# Nanobody variants against a plant cyclin-dependent kinases regulatory subunit

The target is the cyclin-dependent kinases regulatory subunit from Mesangiospermae.

Target sequence: MGQIQYSEKYFDDTYEYRHVVLPPDVAKLLPKNRLLSENEWRAIGVQQSRGWVHYAIHRPEPHIMLFRRPLNYQQQQENQAQQAMLAK

Starting nanobody, numbered sequentially along the chain: DVQLVESGGGLVQPGGSLRLSCAASGFTSSITVMGWFRQAPGKEREFIGSIIVAGNRAFYAVSEKGRFTISRDNSKNTLYLQMNSLRPEDTAVYYCAAFRFTLIPVYEYWGQGTLVTVSS

All structures and outcomes here come from computer predictions of the binding interface, not from measurements.

## Step 1: p.Ser50Trp

In the binder's CDR2, Ser50 rests against target Ala43 and hydrogen-bonds to its backbone. Is the nanobody a worse binder after p.Ser50Trp than the starting design, the incumbent?

Result: Yes, it is predicted to bind far worse. No reliable bound arrangement emerges, probably because tryptophan is too bulky for this spot and cannot reproduce serine's hydrogen bond.

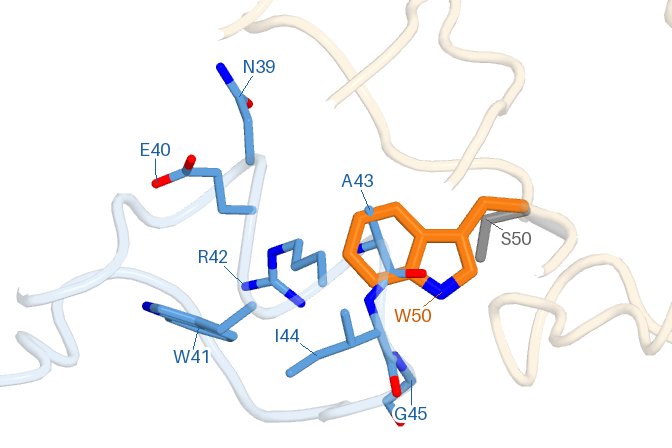
The p.Ser50Trp variant on the incumbent's pose, with the old side chain gray, the new one orange and target residues Asn39 to Gly45 blue. Throughout, dashed lines are the polar contacts of just the one model drawn; only those that persist from model to model count as bonds in the text.

## Step 2: p.Ile104Thr

Binder Ile104, in CDR3, has no lasting contact with the target. How does p.Ile104Thr look for binding?

Result: Promising: predicted binding improves, and this variant becomes the incumbent. The smaller, more polar threonine makes no lasting contact either, so the contacts do not explain the gain.

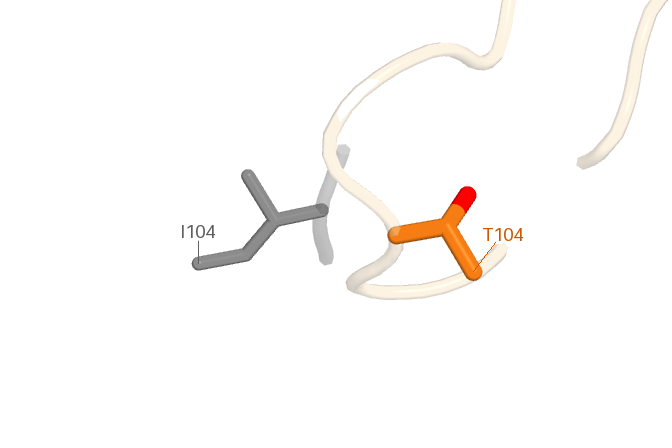
The p.Ile104Thr site, with no target residue near enough to draw.

## Step 3: p.Phe59Gln

Phe59 in CDR2 lies against target Ile44 and Gly45. Is it true that p.Phe59Gln would impair recognition of the target?

Result: True, predicted recognition is severely impaired, and the binder cannot be placed with confidence. Flexible, polar glutamine is likely a poor substitute for a flat hydrophobic ring on this patch.

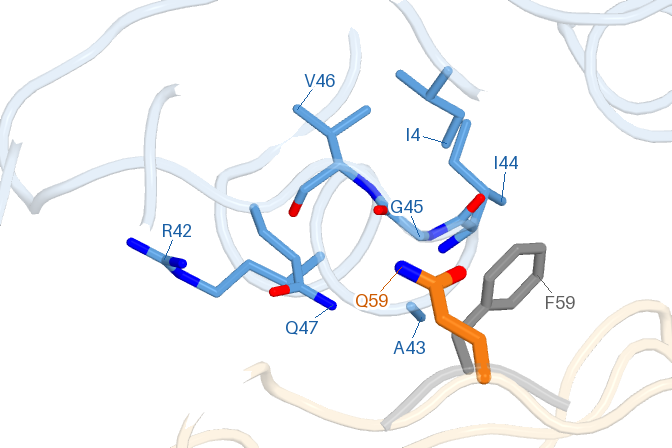
The p.Phe59Gln variant on the incumbent's pose, near target Ile4, Ile44 and Gly45.

## Step 4: p.Arg57Tyr

Arg57 in CDR2 forms a salt bridge with target Asp25 and a hydrogen bond to the backbone of target Gly2. Would you expect p.Arg57Tyr to help the binder engage?

Result: No, it is expected to hinder engagement greatly. The complex has no dependable geometry, plausibly because tyrosine lacks the positive charge that pairs with Asp25.

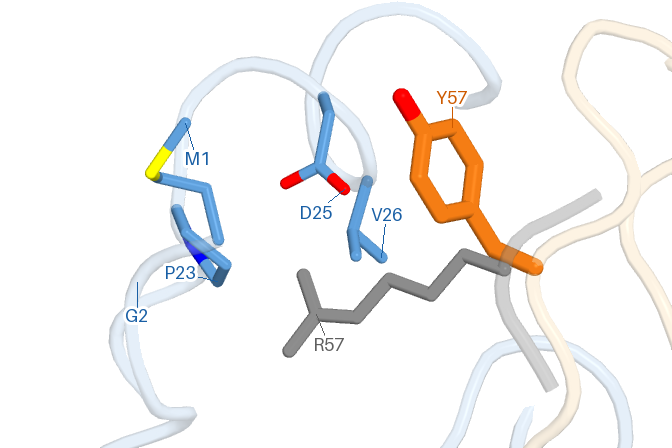
The p.Arg57Tyr variant on the incumbent's pose, near target Gly2 and Asp25.

## Step 5: p.Phe99Tyr

Phe99 in CDR3 presses against Asn39, Glu40 and Ala43 on a target helix. Does p.Phe99Tyr make a worse binder than the incumbent?

Result: Yes, modelled binding is far worse, with no trustworthy placement on the target. Tyrosine adds only a hydroxyl, which suggests that the site lacks room or a hydrogen-bond partner for it.

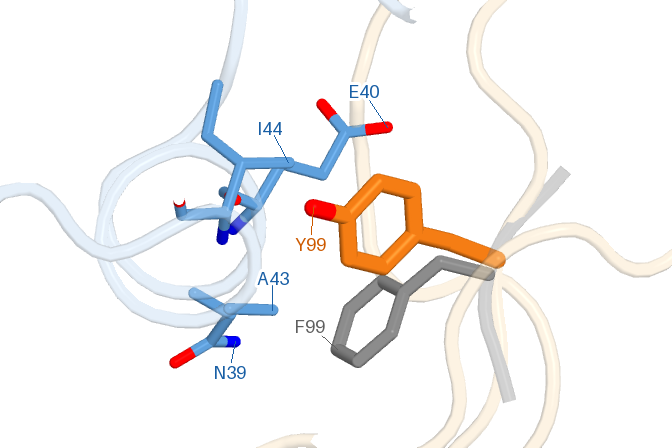
The p.Phe99Tyr variant on the incumbent's pose, beside target Asn39, Glu40, Ala43 and Ile44.

## Step 6: p.Ile52Phe

Ile52 in CDR2 makes a hydrophobic contact with target Leu29. What is the outlook for binding with p.Ile52Phe?

Result: Poor; computed binding deteriorates. Phe52 reaches target Val26 and Ile44 as well as Leu29, and binder Thr32 also meets Leu29, but binder Phe101 loses target Leu36. The larger ring may disturb neighbouring packing at a cost that outweighs its added contacts.

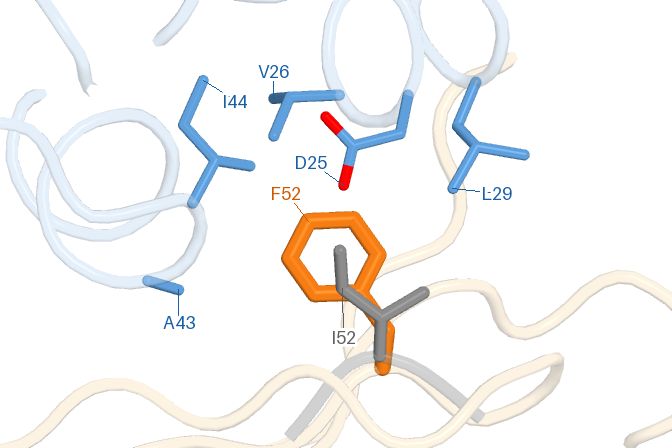
The p.Ile52Phe site with target Val26, Leu29 and Ile44.

## Step 7: p.Phe99Val

The incumbent's Phe99 covers target Asn39, Glu40 and Ala43. The claim is that p.Phe99Val would impair recognition. True?

Result: True, recognition is predicted to suffer greatly, and the bound position is uncertain. Valine is hydrophobic but probably too short to span this helix face. Together with tyrosine, it points to a need for a close match in shape.

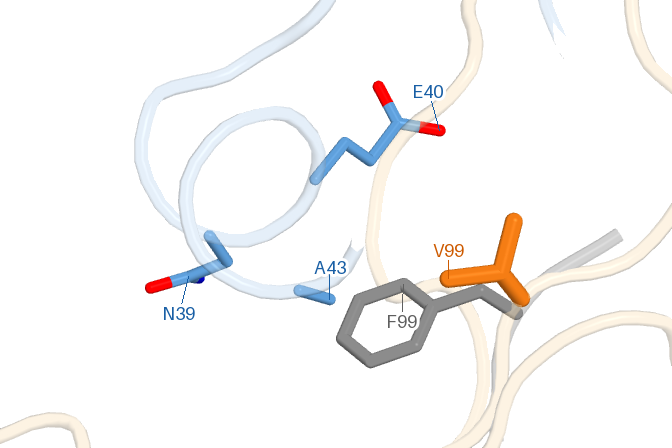
The p.Phe99Val variant on the incumbent's pose, beside target Asn39, Glu40 and Ala43.

## Step 8: p.Phe59Leu

The ring of binder Phe59 sits on target Ile44 and Gly45. Should p.Phe59Leu help engagement?

Result: No, the prediction is for much poorer engagement. Leu59 keeps Ile44 but loses Gly45. Glycine leaves its backbone open to a flat ring, so the leucine and glutamine results together suggest that shape matters here, beyond hydrophobicity.

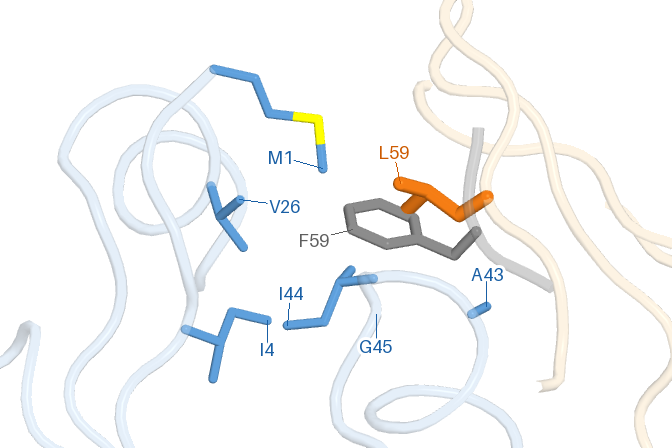
The p.Phe59Leu site with target Ile4, Ile44 and Gly45.

## Step 9: p.Pro105Ser

Pro105 in CDR3 makes no consistent contact with the target. Is the nanobody a worse binder after p.Pro105Ser than the incumbent is?

Result: No, it is predicted to bind far better, and the mutation joins p.Ile104Thr in the incumbent. Ser105 only grazes target Pro31 and Arg34, but the surrounding contacts change. Binder Leu103 gains a backbone-to-backbone hydrogen bond with target Lys32, while binder Val106 gains packing against Pro31 and a backbone hydrogen bond to Arg34.

In exchange, binder Phe101 leaves target Glu40, and Arg34 loses its packing with Leu103 and its hydrogen bond to the backbone of binder Thr102. Proline restricts backbone geometry, so replacing it probably lets CDR3 settle more favorably against this target loop.

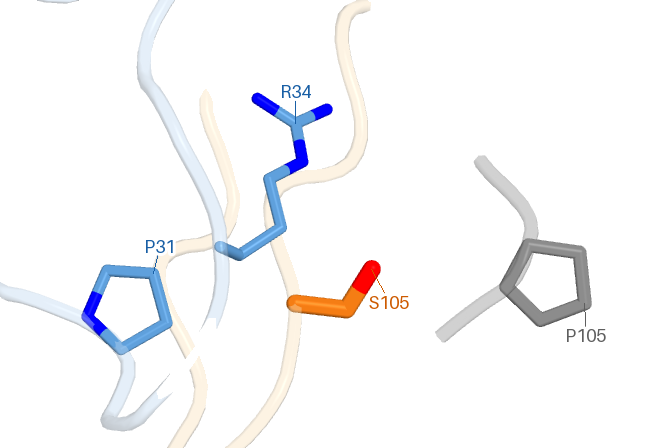
The p.Pro105Ser site near target Pro31 and Arg34, with the earlier binder laid onto the variant's pose.

## Step 10: p.Asn56Gly

Asn56 in CDR2 has no stable partner on the target. How does p.Asn56Gly look for binding?

Result: Unremarkable, with predicted binding about the same, so the incumbent stays. Gly56 has no stable partner either, and the side chain seems to contribute little.

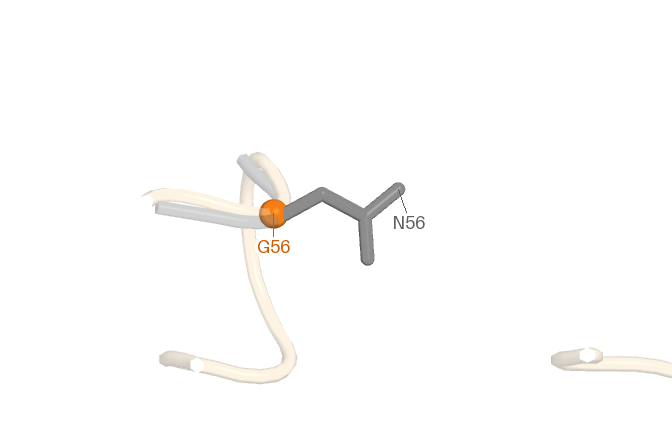
The p.Asn56Gly site, with no target residue close enough to show.

## Step 11: p.Val106Met

Val106 in CDR3 touches target Pro31, Arg34 and Glu40, and its backbone hydrogen-bonds to Arg34. Is it true that p.Val106Met would impair recognition?

Result: True, modelled recognition is impaired. Met106 keeps all three packing partners and adds target Leu36, but loses the hydrogen bond. The backbone of binder Thr104 bonds to Arg34 instead, and binder Phe101 trades target Leu29 for Glu40. The longer side chain may push CDR3 into a less favorable fit.

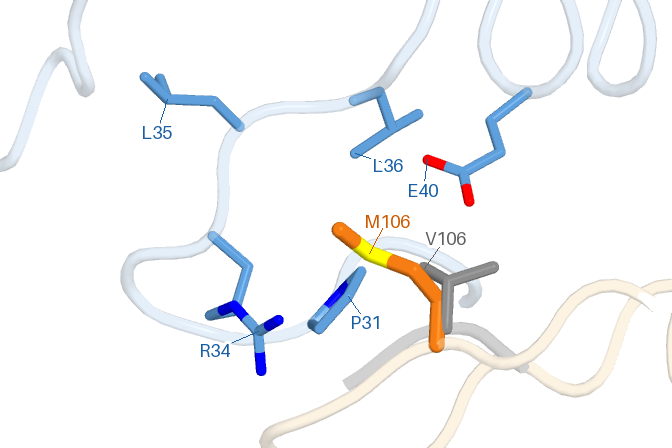
The p.Val106Met site with target Pro31, Arg34, Leu36 and Glu40.

## Step 12: p.Thr104Val

Thr104 in CDR3 now brushes target Pro31, Lys32 and Arg34. Would you expect p.Thr104Val to help the binder engage?

Result: No, computed engagement seems unaffected, and Thr104 is retained. The similarly sized valine just skims Pro31 and Arg34, suggesting that threonine's hydroxyl is dispensable in this version of the loop.

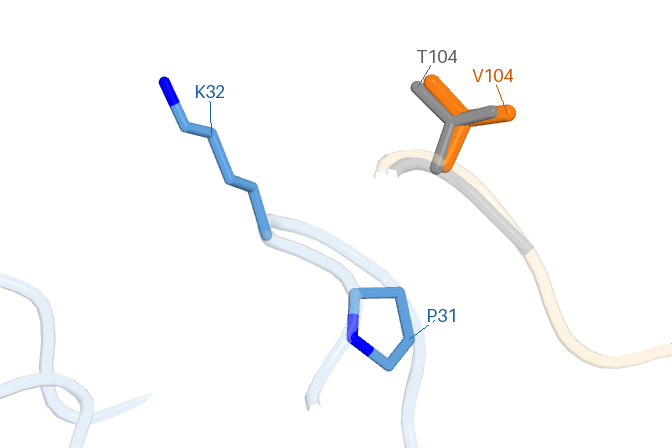
The p.Thr104Val site with target Pro31 and Lys32.

## Step 13: p.Val106Ala

Binder Val106 lies against target Pro31, Arg34 and Glu40, with a backbone hydrogen bond to Arg34. Does p.Val106Ala give a worse binder than the incumbent?

Result: No, it is predicted to bind about the same, and Val106 stays. Ala106 gives up the packing but keeps the hydrogen bond, while binder Phe101 picks up Pro31 and Glu40. The backbone bond may matter more than the side chain, or Phe101 may compensate.

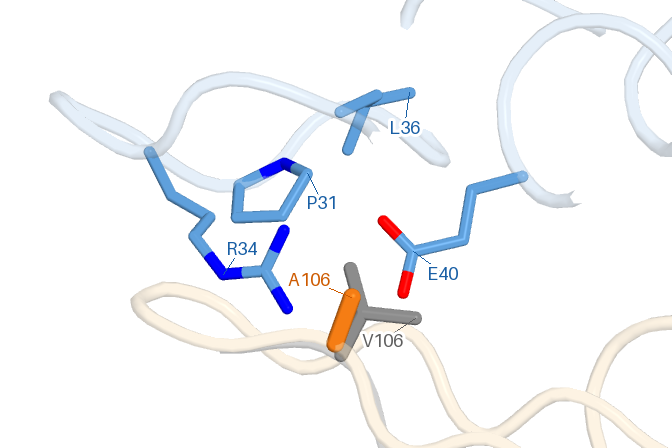
The p.Val106Ala site with target Pro31, Arg34, Leu36 and Glu40.

## Step 14: p.Val106Leu

Leucine is one carbon larger than binder Val106, which contacts target Pro31, Arg34 and Glu40. How does binding look with p.Val106Leu?

Result: Poor; predicted binding declines. Leu106 meets target Pro31, Leu36 and Glu40 but loses both packing and hydrogen bonding with Arg34. Binder Phe101 gains Pro31, and binder Arg57 loses target Met1. As with methionine, extra bulk seems to draw the backbone at 106 away from Arg34.

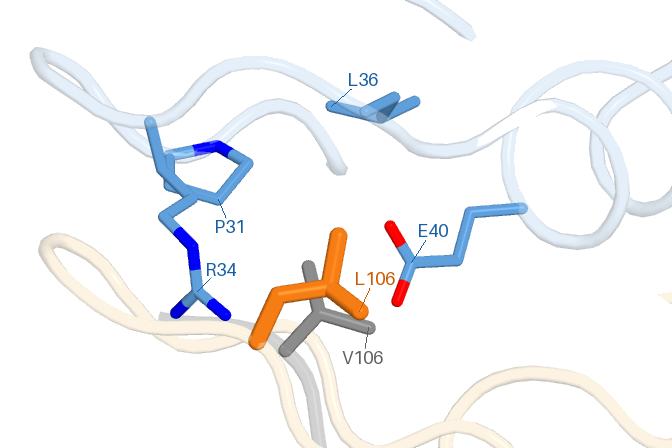
The p.Val106Leu site with target Pro31, Arg34, Leu36 and Glu40.

## Step 15: p.Arg57Tyr

With Ser105 now in the binder, its Arg57 touches target Met1 while bonding to the Gly2 backbone and pairing with Asp25. In this setting, p.Arg57Tyr would impair recognition. True?

Result: True, predicted recognition again falls sharply, and no convincing complex forms. The rearranged CDR3 apparently cannot make up for losing arginine's salt bridge and hydrogen bond.

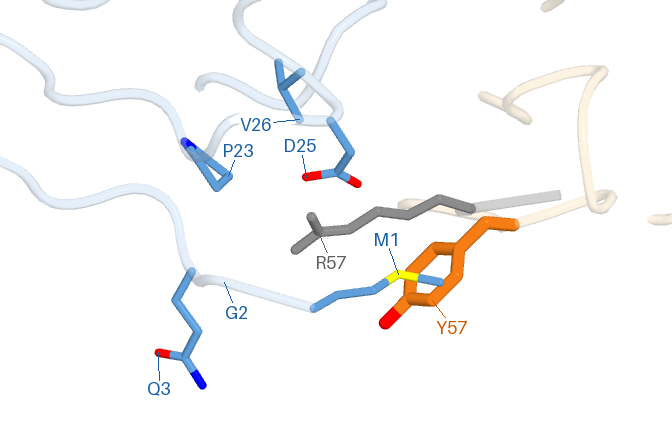
The p.Arg57Tyr variant on the incumbent's pose, near target Met1, Gly2 and Asp25.

## Step 16: p.Phe99Pro

Binder Phe99 still rests on target Asn39, Glu40 and Ala43. Is p.Phe99Pro likely to help engagement?

Result: No, it is expected to hinder engagement severely, leaving the binder's placement unresolved. Proline removes the aromatic surface and may also distort the start of CDR3. Like tyrosine and valine, it appears unable to match phenylalanine's fit.

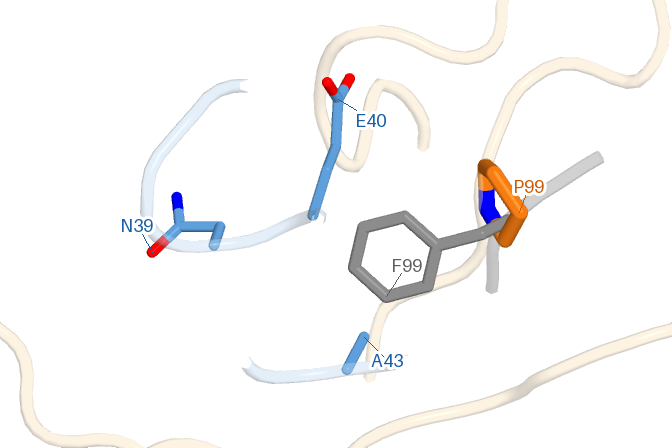
The p.Phe99Pro variant on the incumbent's pose, beside target Asn39, Glu40 and Ala43.

## Step 17: p.Ser50Val

Binder Ser50 touches target Ala43 and hydrogen-bonds to its backbone. Is the nanobody a worse binder after p.Ser50Val?

Result: Yes, computed binding is far worse. Val50 still touches Ala43 but has no hydroxyl for the bond. Binder Phe37, Phe47 and Phe99 also lose target Asn39, Ala43 and Glu40, respectively. Taken with tryptophan, this suggests that a small hydrogen-bond donor lets the helix sit close.

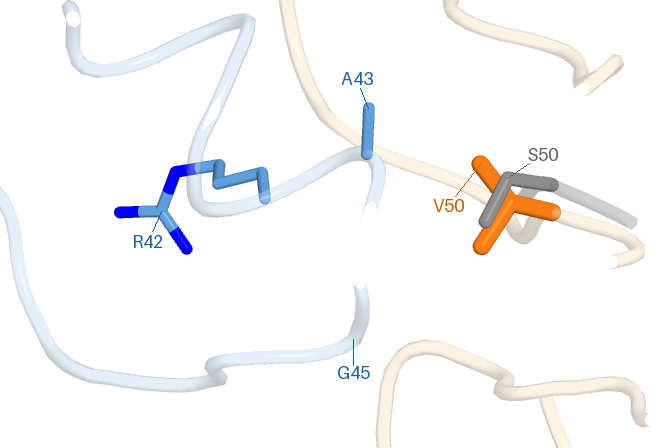
The p.Ser50Val site with target Arg42, Ala43 and Gly45.

## Step 18: p.Leu103His

Leu103 in CDR3 shares a backbone-to-backbone hydrogen bond with target Lys32. How does p.Leu103His look for binding?

Result: Unremarkable, with modelled binding essentially unchanged, so Leu103 remains. His103 keeps the same bond, presumably because it involves no side-chain atoms.

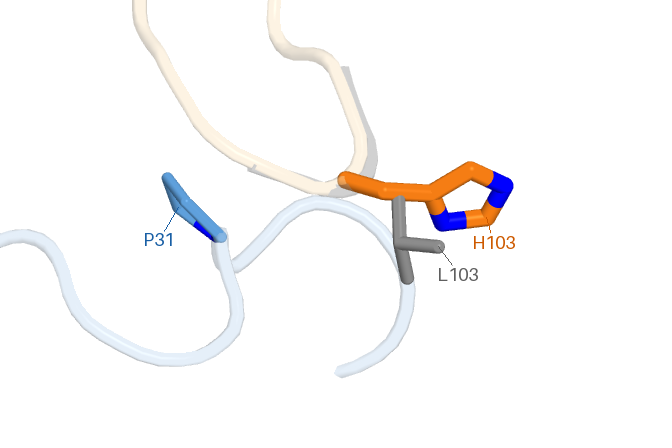
The p.Leu103His site with target Pro31.

## The design with p.Ile104Thr + p.Pro105Ser

The best design in the series carries p.Ile104Thr + p.Pro105Ser. Its interface is modelled with confidence, and it is predicted to bind far better than the starting nanobody.

Final sequence: DVQLVESGGGLVQPGGSLRLSCAASGFTSSITVMGWFRQAPGKEREFIGSIIVAGNRAFYAVSEKGRFTISRDNSKNTLYLQMNSLRPEDTAVYYCAAFRFTLTSVYEYWGQGTLVTVSS

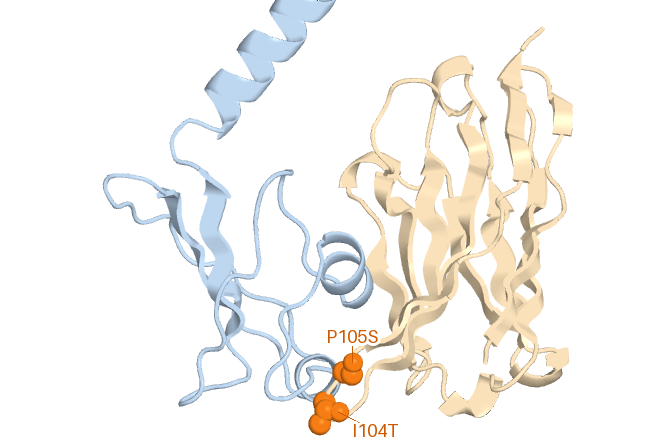
The whole complex, with the target pale blue, the binder pale orange and the side chains of p.Ile104Thr + p.Pro105Ser as orange spheres.

## What does this target want from a binder?

The predictions favor a close fit around target residues Asn39 to Gly45: a small hydrogen-bonding serine at binder position 50 and phenylalanines at 59 and 99. They also favor arginine at 57, opposite target Asp25. Every replacement tried at these four positions carries a large predicted penalty. Binder Phe101 and framework residues such as Phe37, Glu44 and Phe47 make further contacts, but their importance is untested.

Along target Pro31 to Arg34, the predictions favor a CDR3 that offers backbone hydrogen bonds at 103 and 106, with serine at 105 and a compact valine or alanine at 106. Threonine is preferred to isoleucine at 104, where valine does about as well as threonine. Binder positions 56 and 103 tolerate the substitutions tried.

The modelled results argue against proline at 105, phenylalanine at 52, and leucine or methionine at 106. At 52 and 106, these larger side chains reach new target residues, yet predicted binding declines.